Target, the bacterial Fe2+ transport system protein FeoA: MIFRSRRAAKALAHHEHEIGCTSLCCAKSGQSLCVTRLCGGANECAKLRELGVREGALVTVLQHGTPILIRIDGARFGIGQSAAENVLCDVIG

Starting nanobody, numbered sequentially along the chain: EVQLVESGGGLVQPGGSLRLSCAASGRTFSSLGMGWFRQAPGKGRELVASIFRDGSITYYPDSVEGRFTISRDNAKRMVYLQMNSLRAEDTAVYYCAADDGTGGFWDYNYWGQGTQVTVSS

Predicted structure:
């Protein structure tokens, strides 16, 4: 039996922790989400945060697709697939 | 230098639709973030739609209630605003604006002269 390194064990635990997260591109119509992380370029993330797509924001998915249509605090966003892959969320309903 | 020219404004009945166009000339259009703003008499200028330079993200404030759609055609150097279900409170001068990234966030550097939209019964 081969012992696994602590780094490999941490990577597996990190992977399992993220199993409960979804990127916005995989969200379904009608889901409620909470934004947990923005993984895109720094300038684009700053613009997203100023528009209200920020860590902790509560998201309603209006329509799954390309672009995915979402609502945050009454504002609406159309988010293309590659950008949606960079918005990580927890499903909350 | 970027020049922006709006067109498509006019008089429309409540509940009607109008499509505004913005033609851009000058710098490479595909490097510009684009937005539409409006200014009603006696009011401040209000963002009504924006689109990232690659088209990946569009944004609309709550005030337009899902009635407006921004789009861009980088090959034609055009930005459009489709306005549906128009109301009297949408009456304003509409401006196309461009963000070339040289200023701070929300710093639209170039502006068109505006096109009048009037919604009246």
């Amino acid at each position: 039996m081969i012992f696994r390194s602590r780094r490999a064990a941490k990577a597996l635990a990190h992977h399992e922790h993220e199993i409960g997260c979804t990127s916005l591109c995989c969200a379904k119509s009608g889901q409620s989400l909470c934004v947990t992380r923005l993984c895109g370029g720094a300038n684009e993330c700053a613009k997203l945060r100023e528009l209200g797509v920020r860590e902790g924001a509560l998201v309603t998915v209006l329509q799954h697709g390309t672009p995915i249509l979402i609502r945050i605090d009454g504002a609406r966003f159309g988010i293309g697939q590659s950008a949606a892959e960079n918005v990580l969320c927890d499903v909350i309903g | 230098e970027v020049q922006l020219v709006e067109s498509g404004g006019g008089l429309v009945q409540p509940g009607g639709s109008l499509r505004l166009s913005c033609a851009a000339s000058g710098r490479t259009f595909s490097s510009l973030g684009m937005g539409w703003f409006r200014q009603a008499p006696g009011k401040g200028r209000e963002l009504v739609a924006s689109i990232f330079r690659d088209g990946s993200i569009t944004y609309y404030p709550d005030s337009v209630e899902g009635r407006f759609t921004i789009s861009r055609d980088n090959a034609k150097r055009m930005v459009y605003l489709q306005m549906n279900s128009l109301r009297a409170e949408d009456t304003a001068v509409y401006y196309c604006a461009a963000d070339d990234g040289t200023g701070g966030f929300w710093d639209y550097n170039y502006w068109g002269q505006g096109t009048q939209v009037t919604v009246s019964s």

Every structure and binding outcome here is a computed prediction, and nothing has been measured.

## Mutant 1: F52Y+T58N

The starting nanobody is the first template, the best design so far. In its CDR2, Phe52 rests against target Glu44, Lys47 and Leu48, while Thr58 hydrogen-bonds to the backbone of target Gly78 through both main chain and side chain.

F52Y+T58N is predicted to render the binder less potent, so the template stays. The mutant has no reliable modelled pose, and neither swap can be blamed alone.

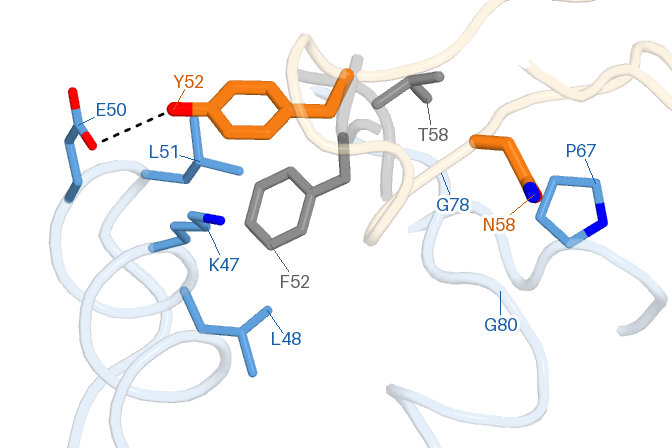
F52Y+T58N near target Lys47, Leu48, Leu51 and Gly78, with old side chains gray, new ones orange and target residues blue. Only one of the repeated predictions is pictured each time, with dashes for its possible hydrogen bonds; some don't hold up in repeat predictions, and the text doesn't count them.

## Mutant 2: S56I

Binder Ser56, in CDR2, shares a main-chain hydrogen bond with Gly80 in a target loop. The computed verdict on S56I is destabilizing for binding, and the swap is dropped. Its placement is uncertain, but a branched, nonpolar side chain may crowd this close backbone approach.

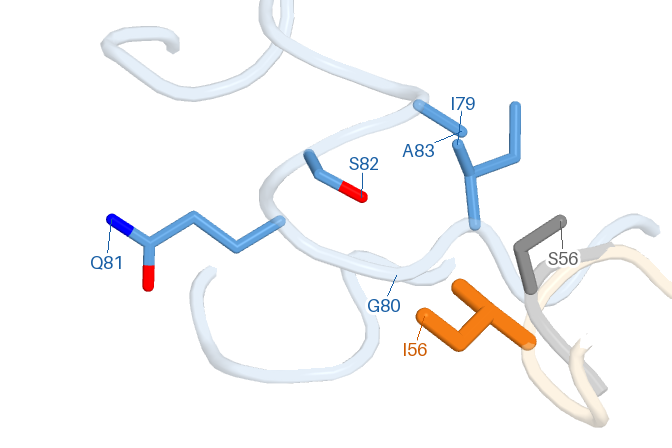
S56I overlaid on the template's pose, beside target Gly80, Ser82 and Ala83.

## Mutant 3: G104S

Binder Gly104, in CDR3, has no lasting contact with the target. G104S is predicted to be affinity-enhancing and joins the template. Ser104 makes no lasting contact either, so contacts do not explain the gain. Serine may restrict the loop's flexibility.

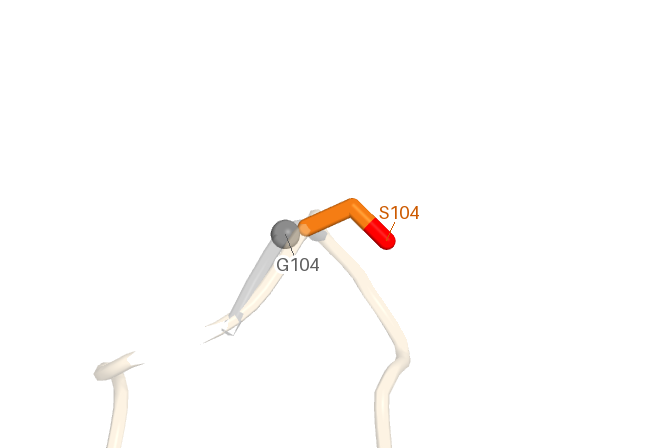
G104S, with no target residue near enough to draw.

## Mutant 4: I57V

In CDR2, binder Ile57 lies against target Leu48, Ile79 and Ala83. The I57V mutant shows improved predicted binding and becomes the template. Valine keeps target Leu48 and Ile79 but loses Ala83. One carbon shorter and still hydrophobic, it perhaps fits this patch more comfortably.

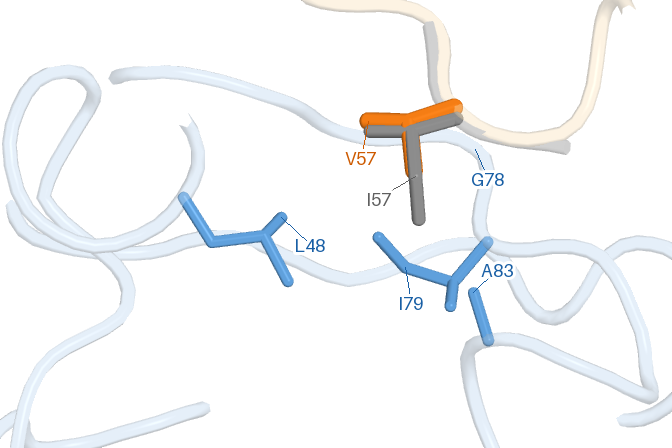
I57V with target Leu48, Ile79 and Ala83.

## Mutant 5: Y59P

Binder Tyr59, in CDR2, touches Leu51 on a target helix and Ala75 and Phe77 on a target strand. If Y59P goes ahead, the template is expected to be much the better binder, so it stays. No dependable pose emerges. Proline removes the aromatic ring and probably distorts the binder strand that pairs with the target.

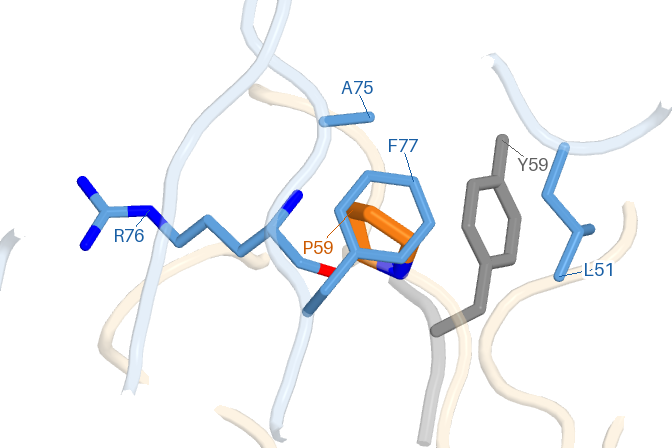
Y59P overlaid on the template's pose, with target Leu51, Ala75 and Phe77.

## Mutant 6: S56L+T58L

Binder Ser56 and Thr58 hydrogen-bond to target Gly80 and Gly78, respectively. S56L+T58L seems to hurt predicted binding badly and is discarded. The complex cannot be modelled with confidence. Trading small hydroxyl side chains for leucines may disrupt the backbone pairing, though each swap's share is unknown.

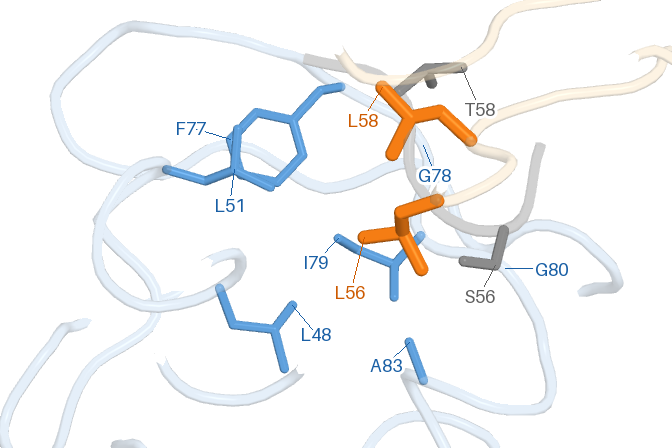
S56L+T58L along target Phe77, Gly78, Ile79 and Gly80.

## Mutant 7: S56Y

An aromatic ring replaces binder Ser56, the backbone partner of target Gly80. S56Y renders the binder far less potent in the prediction, and serine stays. No trustworthy pose results. Tyrosine retains a hydroxyl, so its bulk is the likelier problem.

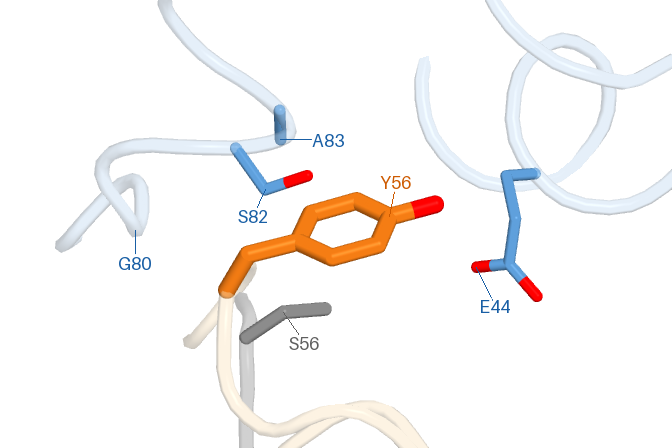
S56Y near target Glu44, Gly80 and Ser82.

## Mutant 8: S56P

Proline replaces binder Ser56 at its main-chain bond to target Gly80. The predicted verdict is strongly destabilizing for binding, and the template is unchanged. The binding geometry is unresolved. Proline lacks an amide hydrogen and restricts backbone angles, either of which could upset the pairing.

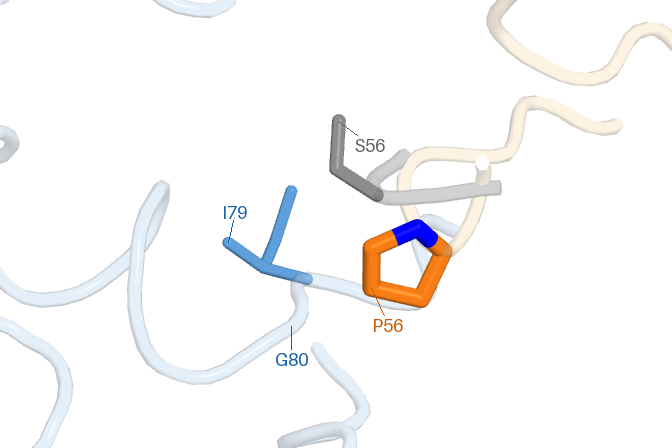
S56P overlaid on the template's pose, beside target Ile79 and Gly80.

## Mutant 9: F52W+Y59H

In the current template, Phe52 contacts target Lys47 and Leu48, and Tyr59 contacts target Leu51, Ala75 and Phe77. F52W+Y59H is computed to be sharply affinity-lowering and is set aside. The mutant finds no convincing pose. Tryptophan may be too large or histidine too polar, but the effects cannot be separated.

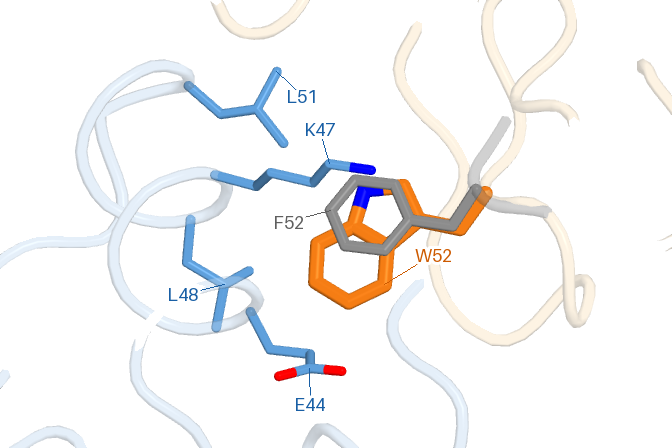
F52W with target Glu44, Lys47, Leu48 and Leu51.

## Mutant 10: T58N+F105L

Binder Thr58 bonds to target Gly78, while Phe105 in CDR3 leans on target Glu50 and Leu51. The T58N+F105L mutant shows greatly reduced predicted binding and is not kept. Its contacts cannot be assigned reliably. Both mutants containing T58N lose ground, which casts suspicion on asparagine without isolating it.

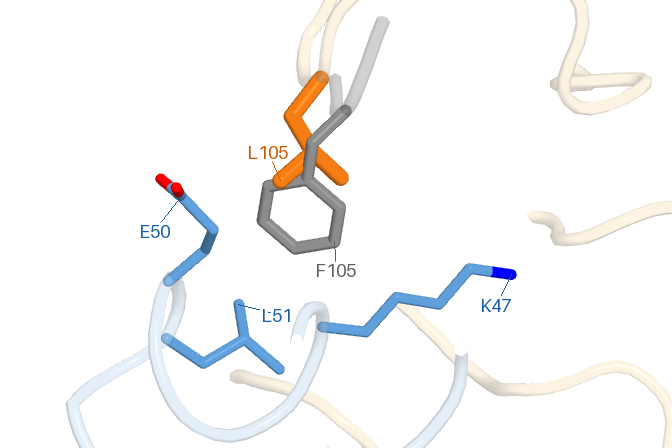
F105L overlaid on the template's pose, near target Lys47, Glu50 and Leu51.

## Mutant 11: T58R

A long, positive side chain replaces binder Thr58, the hydrogen-bond partner of target Gly78. Against T58R, the template is predicted to remain the better binder by far, and it stays. No clear pose appears. Arginine probably cannot reproduce threonine's short hydroxyl bond to the target backbone, and nearby target Lys47 may repel it.

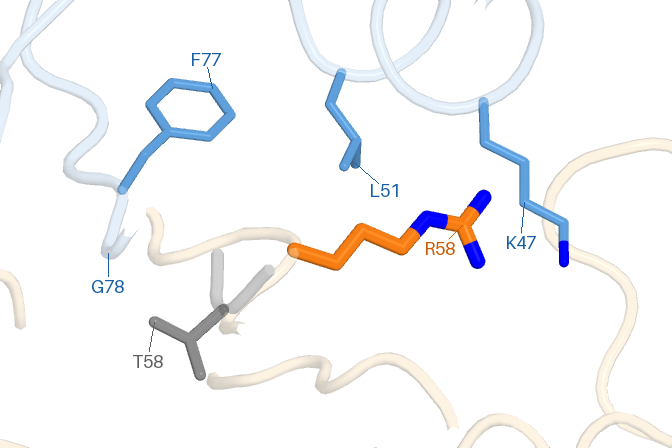
T58R overlaid on the template's pose, with target Lys47, Leu51, Phe77 and Gly78.

## Mutant 12: V57D

Binder Val57 sits against target Leu48 and Ile79. V57D appears to hurt modelled binding severely, so valine stays. The mutant cannot be placed reliably. Burying a carboxylate against these hydrophobic side chains would likely strip away its water without offering a compensating partner.

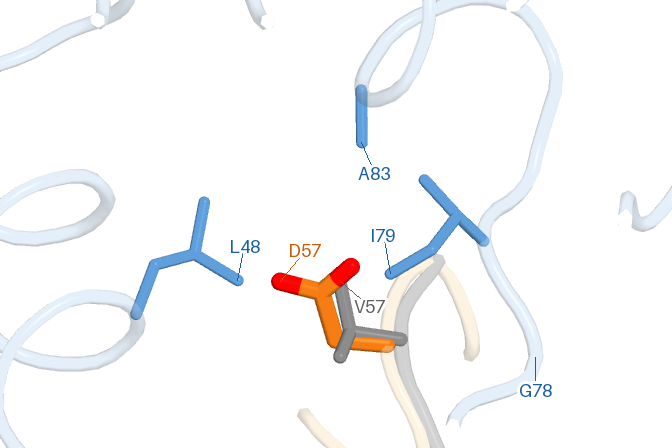
V57D overlaid on the template's pose, with target Leu48 and Ile79.

## Mutant 13: F52L

Binder Phe52 covers Lys47 and Leu48 on the target helix. F52L is predicted to make the binder much less potent and is dropped. Its pose is uncertain. Since leucine is also hydrophobic, the site may depend on the phenyl ring's flat shape and reach.

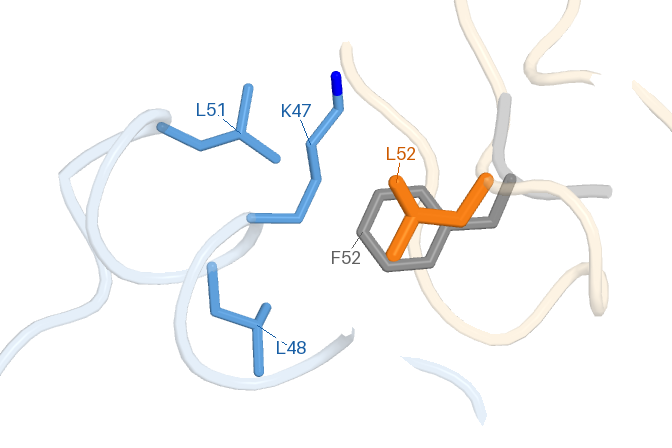
F52L beside target Lys47, Leu48 and Leu51.

## Mutant 14: S56H

A polar ring replaces binder Ser56, which bonds to target Gly80. The modelled verdict on S56H is destabilizing for binding, and serine is retained.

His56 keeps the main-chain bond and adds a hydrogen bond to target Ser82. However, binder Asp54 now lies close to target Glu44. Repulsion between these negative charges, or the ring's bulk, may outweigh the added bond.

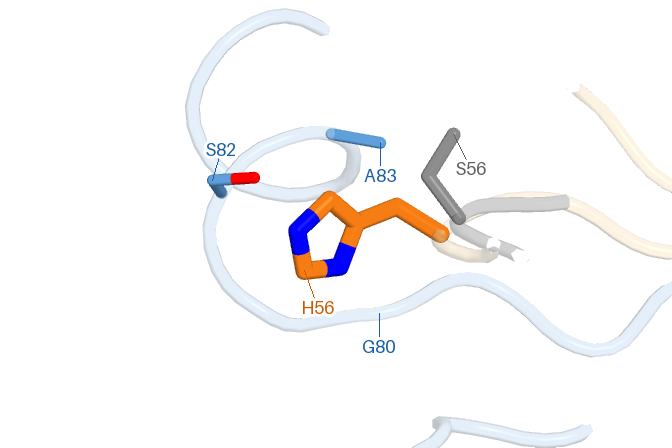
S56H with target Gly80, Ser82 and Ala83.

## Mutant 15: G101Y+W106I

In the template's CDR3, Gly101 has no persistent target contact and Trp106 touches target Leu51. G101Y+W106I is predicted to be strongly affinity-enhancing, and both swaps enter the template.

Binder Tyr101 now lies against target Lys47. Binder Ile106 contacts target Lys47, Glu50 and Leu51, and its backbone hydrogen-bonds to that glutamate. The backbones of binder Gly103 and Phe105 gain hydrogen bonds to target Lys47, and binder Arg53 recovers the salt bridge with target Glu44 seen in the starting design. The loop seems to settle more closely around the helix, though neither swap can take the credit alone.

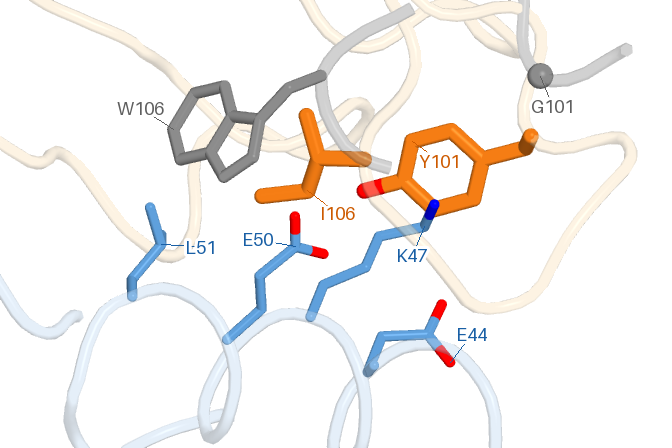
G101Y+W106I with target Glu44, Lys47, Glu50 and Leu51.

## Mutant 16: Y59F

Binder Tyr59, which rests on target Leu51, Ala75 and Phe77, loses its hydroxyl. The Y59F mutant shows essentially unchanged predicted binding, and the template keeps tyrosine. Phenylalanine touches the same residues, suggesting that the ring does the work.

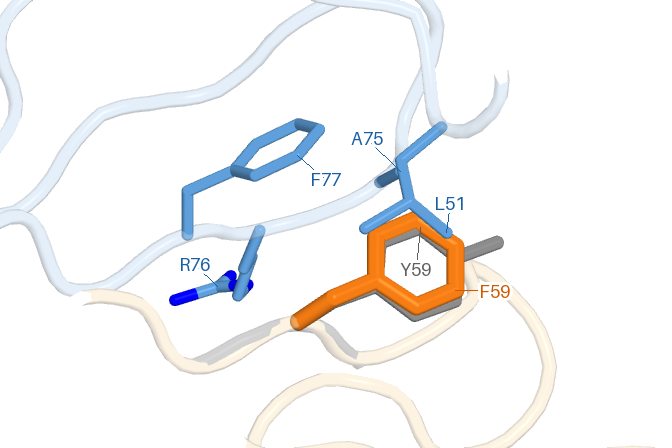
Y59F with target Leu51, Ala75 and Phe77.

## Mutant 17: Y101F

Binder Tyr101 lies against target Lys47. If Y101F goes ahead, the template is expected to be roughly matched as a binder, so it stays. Phe101 contacts target Glu44 as well as Lys47, and the backbone of binder Thr102 gains a hydrogen bond to target Asn43. These additions bring no clear benefit, and the hydroxyl appears dispensable.

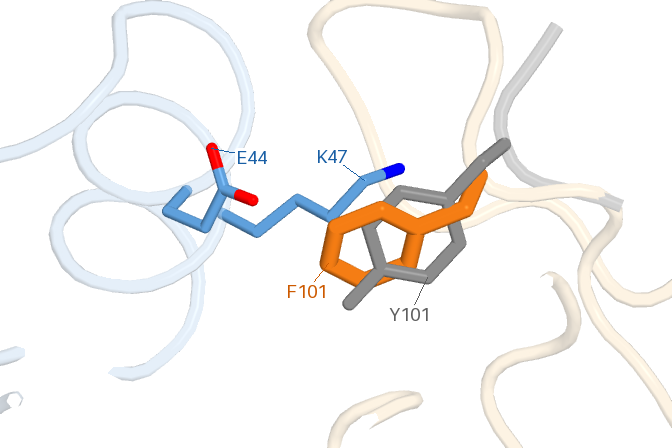
Y101F beside target Glu44 and Lys47.

## Final design

The best design carries I57V+G101Y+G104S+W106I and is predicted to bind far better than the starting nanobody, with a confidently modelled interface.

Final sequence: EVQLVESGGGLVQPGGSLRLSCAASGRTFSSLGMGWFRQAPGKGRELVASIFRDGSVTYYPDSVEGRFTISRDNAKRMVYLQMNSLRAEDTAVYYCAADDYTGSFIDYNYWGQGTQVTVSS

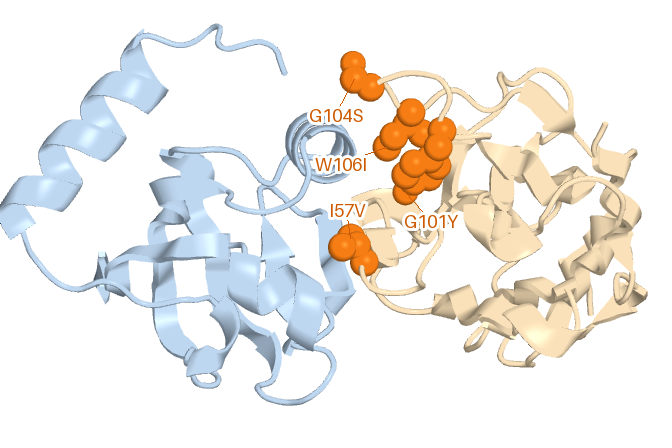
The final complex, with the target pale blue, the binder pale orange and side chains that differ from the start as orange spheres.

## What FeoA wants from a binder

The predictions favor a binder that pairs its backbone with the target's: binder Ser56, Thr58 and Tyr60 with target Gly80, Gly78 and Arg76, respectively. Small hydroxyl side chains fare best at binder positions 56 and 58. Around them, the preferences are phenylalanine at 52, a compact hydrophobic valine at 57, and tyrosine or phenylalanine at 59.

On the target helix, the predictions favor a CDR3 that engages Lys47, Glu50 and Leu51, with an aromatic ring at binder position 101 together with isoleucine at 106. Serine at 104 helps without steady contact. Binder Arg53 and Asp99 add salt bridges to target Glu44 and Lys47.

The binder swaps to avoid are proline at 56 or 59, bulky residues at 56, aspartate at 57, arginine at 58 and leucine at 52. Tyrosine or tryptophan at 52, asparagine or leucine at 58, histidine at 59 and leucine at 105 appear only in double mutants with weaker predicted binding, so their individual effects remain uncertain.